Mutating an antibody Fv against a bacterial DNA methyltransferase

A lysine on a target loop stood out in the modelled site, with the antibody's first heavy-chain loop both resting against it and hydrogen-bonding to its backbone. It belonged to a bacterial methylated-DNA--[protein]-cysteine S-methyltransferase, a DNA repair protein. Every structure and verdict here came from computation, and no affinity was measured.

Target sequence: MYLLAMKLDTFWAAGEAEREKVARISLFYRKSNLYAYLKIRRDGIAKSSALLECLKKDLLSYVQGEKISFVNYPLKMDNYSSFFIRIWTLTQEIPYGEFRSYKWLSERAGTKGYRAVGAALARNPFPILVPCHRVIKKNGNLGGYSAGLKLKKKLLKIEGILPAD

Starting Fv: VH: QVQLQQSGPRLVRPSQTLSLTCAISGDSVTYAFAAWSWIRQSPSRGLEWLGRTSFLDKWNNYYAVSVKSRITVNPDTSRNQFTLQLNSVTPEDTALYYCARENEEESGTGYFDYWGQGTLVTVSS VL: QSALTQPASVSGSPGQSITISCTGTSSDMGSDNYVSWYQQHPDKAPKVLLYDVSKRASGVSSRFSGSKSGNTASLTISGLQAEDQADYHCSSTKRNSPTVFGGGTKLTVL

This is the structural model for those sequences.
């Protein structure tokens, strides 16, 4: 298990890798939340991974407004339901700078269960790489986000979906 | 089903402000997967997109370069409508004006799936 | 002048197929551009036929089909019928760009 913490402009992240696959991405609006997370994860974690260093470079470019494709990063998916994997894979089809409704995603998944789609997005272990921030409510409300609405807004502004401040 | 109903004056004098209203039924002006556009049509220029308003967290307005200095498109959520204001009109602004819903549900890009009935506005002294 | 070029008129006989072209520059009609087609009868608002190059709008006959090659999009109407006599407009859009229209094509059914 490898762990790499990073500052991404105005927010923080931790990337975890296992057997040359990305195992988890965690986003933090505040630095203190990253440090609390690292205290829990300290024991038994190796420091370096070529995969996580490449990911850090791409995430740094992404937060500067570069259109980075993350689809070629190998994701550790072996402990999740086939339904969750399907939702996350379909979410990766949403292009940089675009957004889709929960209805669009449920229809592509072959389900009418909008709550189940929302649950899968809320449990996304790979934010940014699986771009659930690009899924919004029809009424113009951005909806929820696992790392909080403030982070969802930052990602949407980076991609030009919301106007910059 | 979505319907767009236009209203406003059909004769405007040069230098005045053209003002048109589009009332929406069967949808909300805040629907995030639509934009609300004004388009005009004349024999010499054909169809010409003028501008739009859309809502995602905040109102976002975008206008055609040719009219950007004179145009405002305003949403009104309480009446579920949007308006066109075009300042300092000239006879070249004489056209058939349409409001339209720009649908963005299926492709991430817009097409105009519902149109108002059209308002022929004449700019004449 | 219109950003997209269409023929001013086209004609066909009932039962025939006709094709209307719509051509622009790479910036107006390139690989990142999405094309829509509208039918407009006299004294009526335009009605969308196709979007995203070839996708038919709800309720539109399969006689209407679309394609795009390079900077040229095409609308094909098969099995031409009298009610197909109308004006036809193409439009093009892409992310962060305004929508542009063609000059329109008058279809006459002989």

Binder residues carry H: for the heavy chain or L: for the light chain, and target residues have no prefix. Numbering is sequential along each chain and follows no antibody scheme.

That lysine was Lys138. In CDR-H1, H:Tyr31 lay against it, H:Ala32 made the backbone hydrogen bond, and H:Phe33 touched it along with Phe99, Arg100, Ser101 and Ile136. In CDR-H2, H:Phe55 rested on Gly140, H:Leu56 sat among Phe99, Ile136, Gly140, Leu142 and Leu162, and H:Asp57 formed a salt bridge with Lys153. In CDR-L3, L:Arg95 paired with Glu98. Each round made one mutation in the best design so far, called the parent, and was judged against it.

Round 1 changed H:Glu106 to Leu in CDR-H3, and the variant was predicted to bind better. The glutamate had made no lasting contact, whereas the leucine grazed the target's Arg100 and Trp104. A nonpolar side chain may have suited the tryptophan ring and the arginine's hydrocarbon stem, although so light a touch made this a tentative explanation. The variant became the parent.

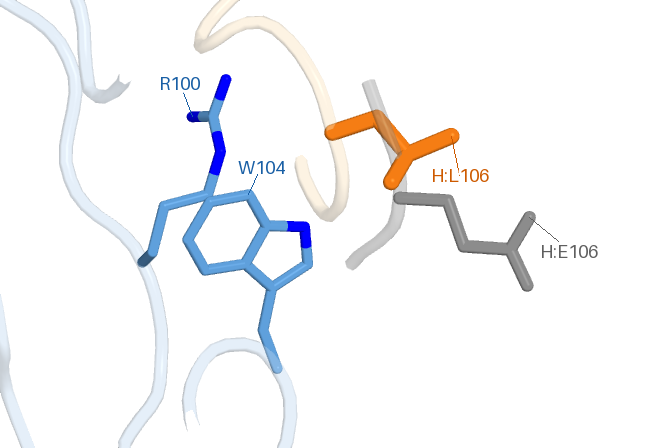
H:Glu106 to Leu near Arg100 and Trp104, with the old side chain in gray, the new one in orange and target residues in blue. Here and below, any dashes link polar atoms that lie close in one sampled model; a bond that most other predictions lack is treated as absent in the text.

In round 2, L:Tyr34 to Gln in CDR-L1 left predicted binding about the same. The tyrosine had donated a hydrogen bond to Glu98, and the shorter glutamine found no stable partner on the target. That bond was apparently worth little, as is common when water can take a partner's place. The parent kept its tyrosine.

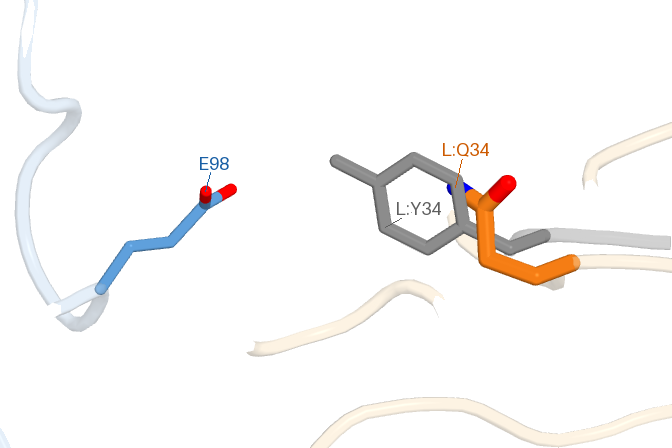
L:Tyr34 to Gln, shown with the target's Glu98.

Round 3 tried H:Asn60 to His in CDR-H2, and the predicted effect was neutral. Both side chains lay against Pro163, so exchanging an amide for a ring seemed to offer the proline nothing new. The mutation was not kept.

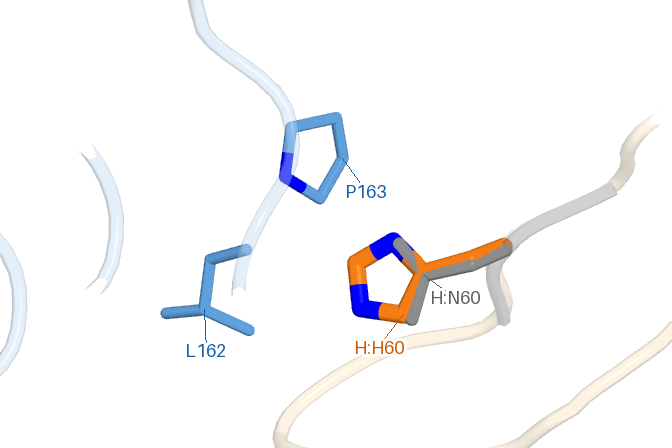
H:Asn60 to His beside the target's Leu162 and Pro163.

Round 4, H:Tyr31 to Met in CDR-H1, gave a far poorer predicted binder. The tyrosine had leaned on Lys138, but with methionine the Fv could not be placed reliably on the target. An aromatic ring offers a lysine a flat face that can also attract its positive charge, and a flexible methionine probably could not substitute. The tyrosine stayed.

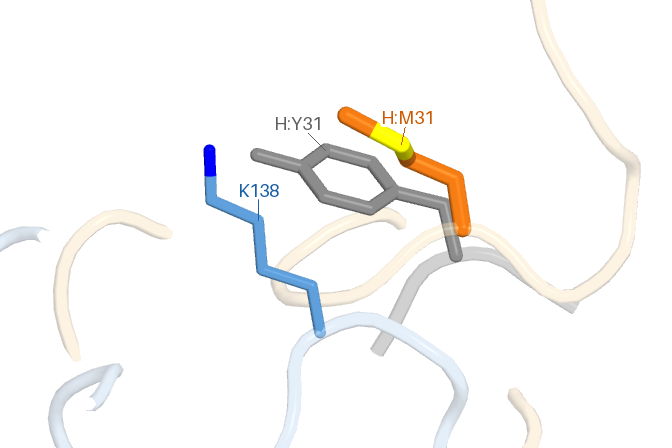
H:Tyr31 to Met near the target's Lys138, with the variant laid onto the parent's pose.

In round 5, H:Gly108 to Leu in CDR-H3 performed on a par with the parent in silico. The leucine reached Glu98, where glycine had made no persistent contact. A hydrocarbon has little to offer a carboxylate, which may be why the added contact brought no gain. The parent was unchanged.

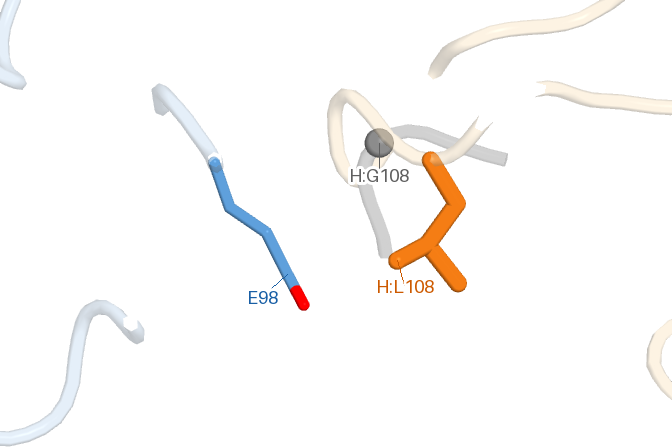
H:Gly108 to Leu next to the target's Glu98.

Round 6 changed H:Tyr31 to Arg, and this variant was predicted to bind worse. The parent's contact with Lys138 gave way to a model too uncertain to read. Arginine would have put a positive charge beside the lysine, but since neutral methionine had also fared badly, loss of the ring was the simpler inference. The mutation was discarded.

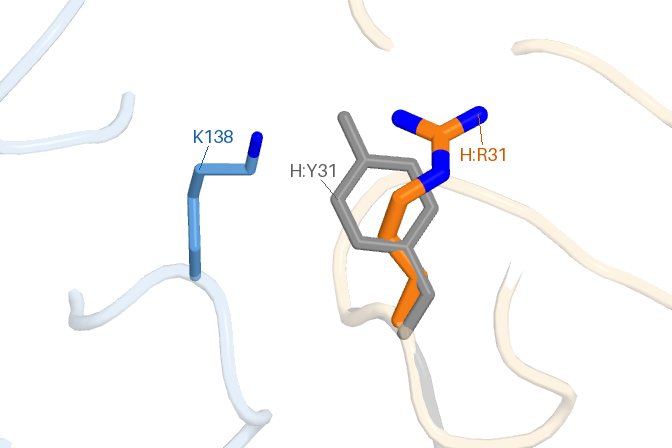
H:Tyr31 to Arg, shown with the target's Lys138.

Round 7's mutation, H:Gly108 to Pro, was computed to be unfavorable. Like leucine before it, proline met Glu98 where glycine had not, so that contact did not explain the difference between them. Proline restricts the backbone and removes its amide hydrogen, which may have disturbed the shape of CDR-H3. Glycine was retained.

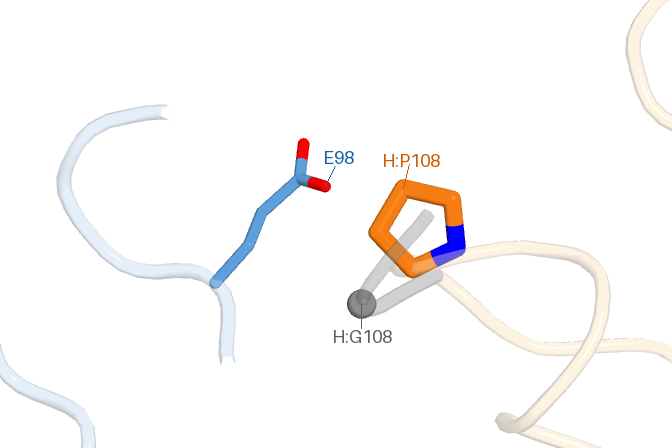
H:Gly108 to Pro beside the target's Glu98.

With H:Lys58 to Tyr in CDR-H2, the round 8 variant underperformed in silico. The lysine had only brushed Pro163, while the tyrosine settled against Leu162 and Pro163. Elsewhere, H:Leu106 gained firmer contact with the target's Trp104, but L:Asn96 lost its hydrogen bond to the backbone of Gly160. The ring may have shifted the fit at a cost greater than the new packing repaid, though the contacts did not establish the cause. The lysine stayed.

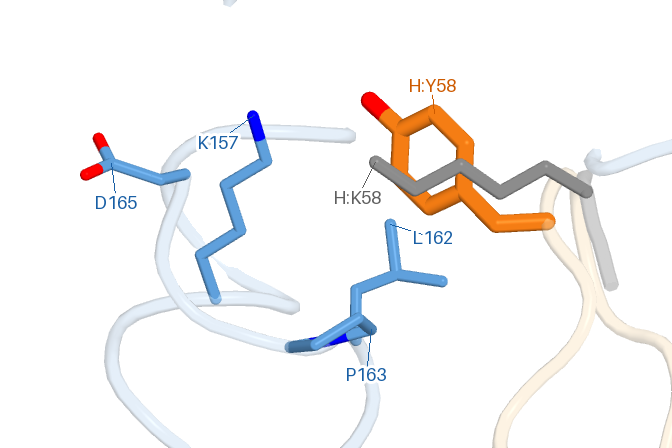
H:Lys58 to Tyr among the target's Lys157, Leu162, Pro163 and Asp165.

Round 9 made H:Ala32 to Gln in CDR-H1, and the predicted effect was strongly negative. The alanine had sat against Lys138, the two joined backbone to backbone by a hydrogen bond, and the variant had no dependable binding geometry. Such a bond draws the chains close together, probably leaving too little room for glutamine. The parent stood.

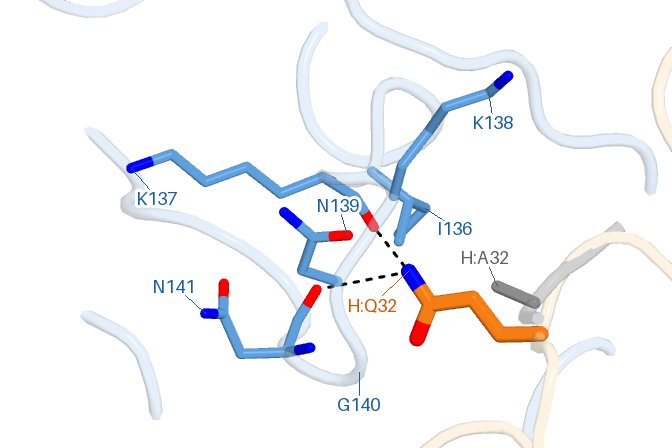
H:Ala32 to Gln with the target stretch from Ile136 to Asn141.

In round 10, H:Ser107 to Asn in CDR-H3 made no appreciable difference to predicted binding. Either residue only skimmed Glu98 and Arg100, so one small polar side chain appeared to serve as well as the other. Serine remained.

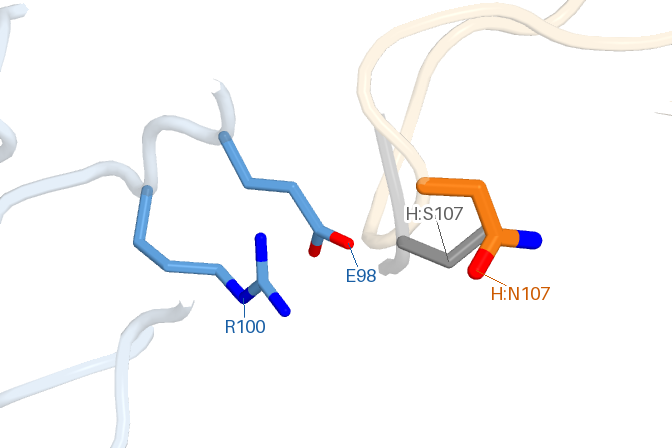
H:Ser107 to Asn near the target's Glu98 and Arg100.

Round 11 changed H:Asp57 to Gly in CDR-H2 and yielded a poorer predicted binder. Glycine preserved the backbone hydrogen bond with Gly140, but the salt bridge to Lys153 and the packing against Leu142 disappeared. Neighbouring H:Leu56 also lost touch with Gly140. The aspartate therefore seemed to supply a charge partner for the lysine on the target's helix, and perhaps to steady its own loop as well. It was kept.

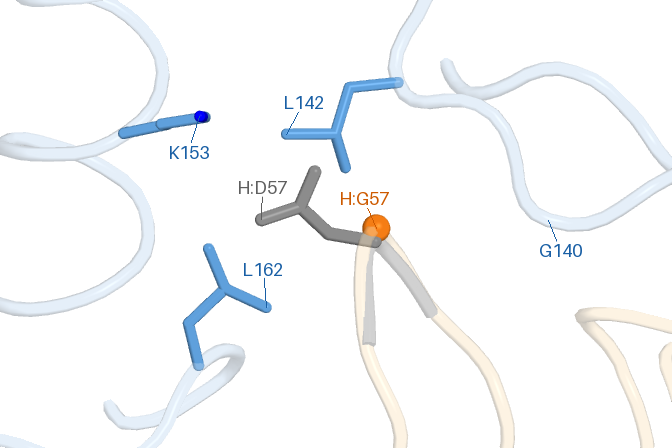
H:Asp57 to Gly with the target's Gly140, Leu142, Lys153 and Leu162.

Round 12, H:Ala32 to Trp, was computed to be highly unfavorable. In place of alanine's close, hydrogen-bonded approach to Lys138, no trustworthy arrangement of the complex emerged. This fitted the idea of a cramped position, since tryptophan has the bulkiest side chain of all. The variant was dropped.

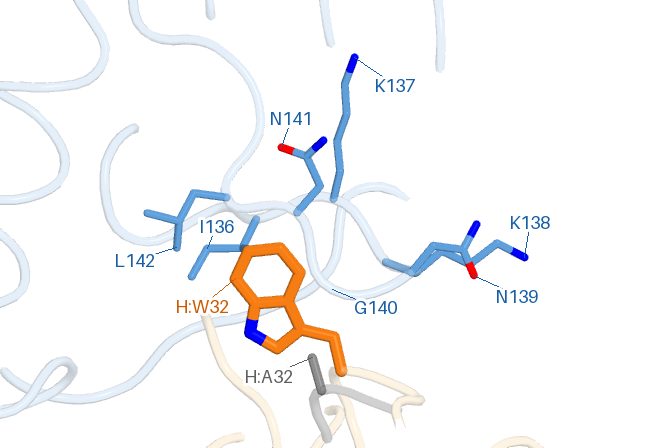
H:Ala32 to Trp with the target stretch from Ile136 to Leu142.

In round 13, H:Ala32 to Val underperformed by a wide margin in silico. Once more the alanine's backbone pairing with Lys138 was replaced by an uncertain placement. Valine is only modestly larger and also nonpolar, so even a branch near the backbone was apparently too much. Across the substitutions tried here, size explained the results better than polarity did. Alanine stayed.

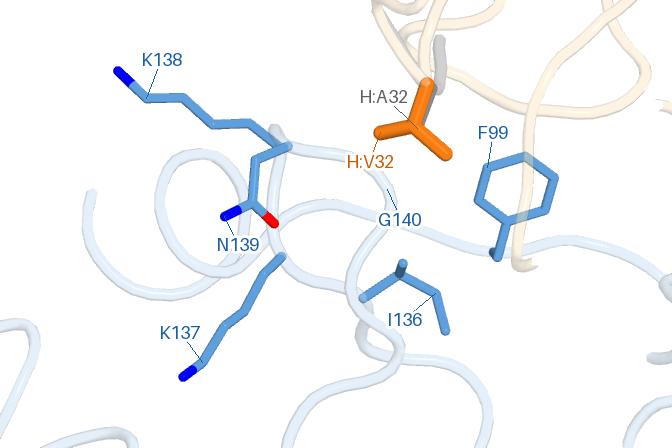
H:Ala32 to Val with the target's Phe99 and Ile136 through Gly140.

Round 14 tried L:Arg95 to Val in CDR-L3, which was computed to be roughly neutral. In this parent the arginine hydrogen-bonded to the backbone of Gly97, rather than pairing with Glu98 as at the start. Valine instead rested against Gly97 and Glu98, and L:Asn96 lost its bond to Gly160. New packing may have offset the lost bonds, or those bonds may have mattered little. Arginine was retained.

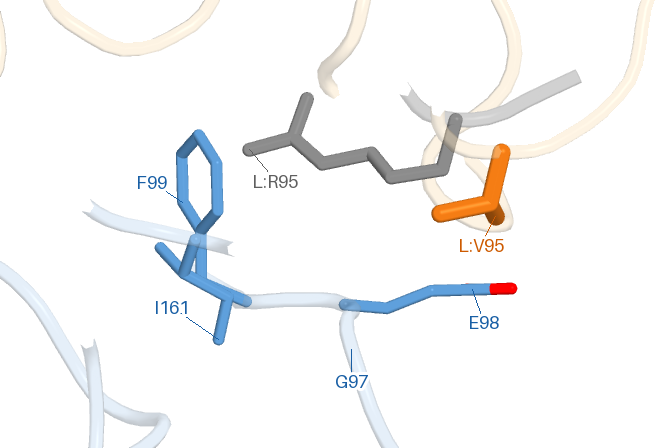
L:Arg95 to Val among the target's Gly97, Glu98, Phe99 and Ile161.

After H:Thr30 to Trp in CDR-H1, the round 15 variant was predicted to bind about as well as the parent. Threonine had made glancing contact with Lys138, Asn139 and Gly140, and tryptophan lay against Asn139. Accepting so large a ring without benefit suggested a position on the open rim of the interface. The mutation was not carried forward.

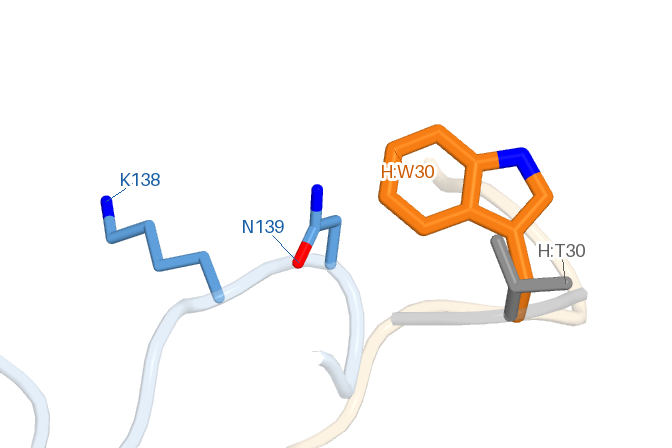
H:Thr30 to Trp beside the target's Lys138 and Asn139.

Round 16 changed L:Asn96 to Leu in CDR-L3, and the variant outperformed the parent in silico. Asparagine's hydrogen bond to the Gly160 backbone was exchanged for packing against Gly160, Leu162 and Pro163, while L:Arg95 gained a hydrogen bond to the backbone of Ile161. This stretch of the target was largely nonpolar, so covering it with leucine plausibly repaid more than the polar bond had, and the neighbour's new bond may have helped. The variant became the parent.

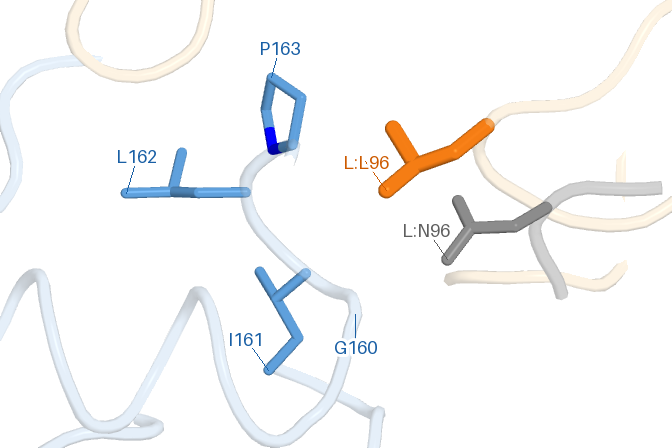
L:Asn96 to Leu with the target's Gly160, Ile161, Leu162 and Pro163.

In round 17, H:Glu104 to Gln in CDR-H3 had a positive predicted effect. Neither residue held a contact with the target, so contacts did not explain the gain. Removing a negative charge might have altered the loop's conformation or its longer-range electrostatics. The mutation was kept.

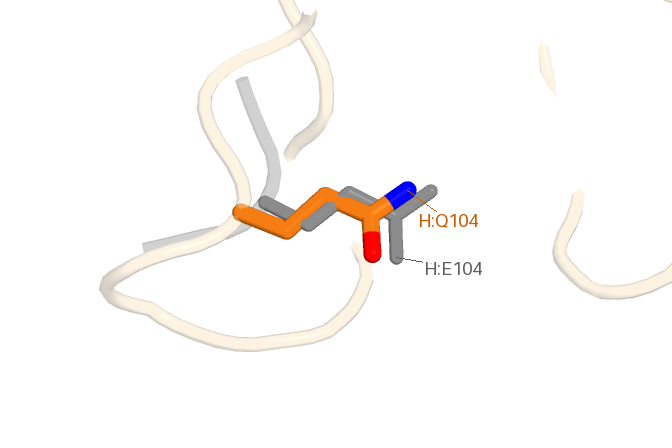
H:Glu104 to Gln, with no target residue close enough to be drawn.

The best design combined H:Glu106 to Leu, L:Asn96 to Leu and H:Glu104 to Gln. It was predicted to bind far better than the starting Fv, and its interface was modelled with confidence.

Final Fv: VH: QVQLQQSGPRLVRPSQTLSLTCAISGDSVTYAFAAWSWIRQSPSRGLEWLGRTSFLDKWNNYYAVSVKSRITVNPDTSRNQFTLQLNSVTPEDTALYYCARENQELSGTGYFDYWGQGTLVTVSS VL: QSALTQPASVSGSPGQSITISCTGTSSDMGSDNYVSWYQQHPDKAPKVLLYDVSKRASGVSSRFSGSKSGNTASLTISGLQAEDQADYHCSSTKRLSPTVFGGGTKLTVL

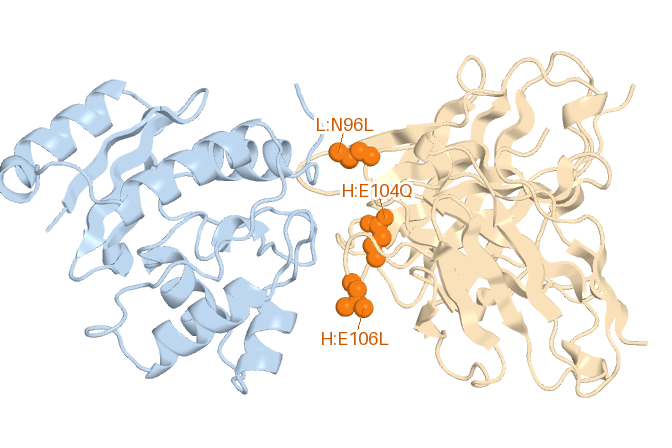
The whole final complex, with the target in pale blue, the binder in pale orange and the side chains that differ from the start as orange spheres.

The starting CDR-H1 and CDR-H2 contacts all persisted in this design. Around them, H:Asn60 lay on Pro163, H:Ser107 touched Glu98 and Phe99 and hydrogen-bonded to the Phe99 backbone, and L:Asp32 formed a salt bridge with Lys67. L:Arg95 sat against Phe99 and Ile161, next to L:Leu96.

Taken together, the predictions favored a binder that held the target loop around Lys138 and Gly140 through backbone hydrogen bonds. That called for tyrosine's ring at H:31, a side chain as small as alanine at H:32, and an aspartate at H:57 facing Lys153. H:Phe33, H:Phe55 and H:Leu56 supplied nonpolar packing in the models, although no round tested them. Beyond this core, the predictions favored leucine at L:96 against Leu162 and Pro163, and uncharged leucine and glutamine in place of the glutamates at H:106 and H:104.

The changes to avoid, by the same predictions, were enlarging H:Ala32, replacing the ring of H:Tyr31 with a flexible chain, stripping H:Asp57 of its side chain, and placing proline at H:108 or tyrosine at H:58. Positions H:30, H:60, H:107, L:34 and L:95 each tolerated the one substitution tried, without gain. Added contact alone did not reliably improve predicted binding, and it seemed to help only where it matched the target's local chemistry and preserved the existing fit.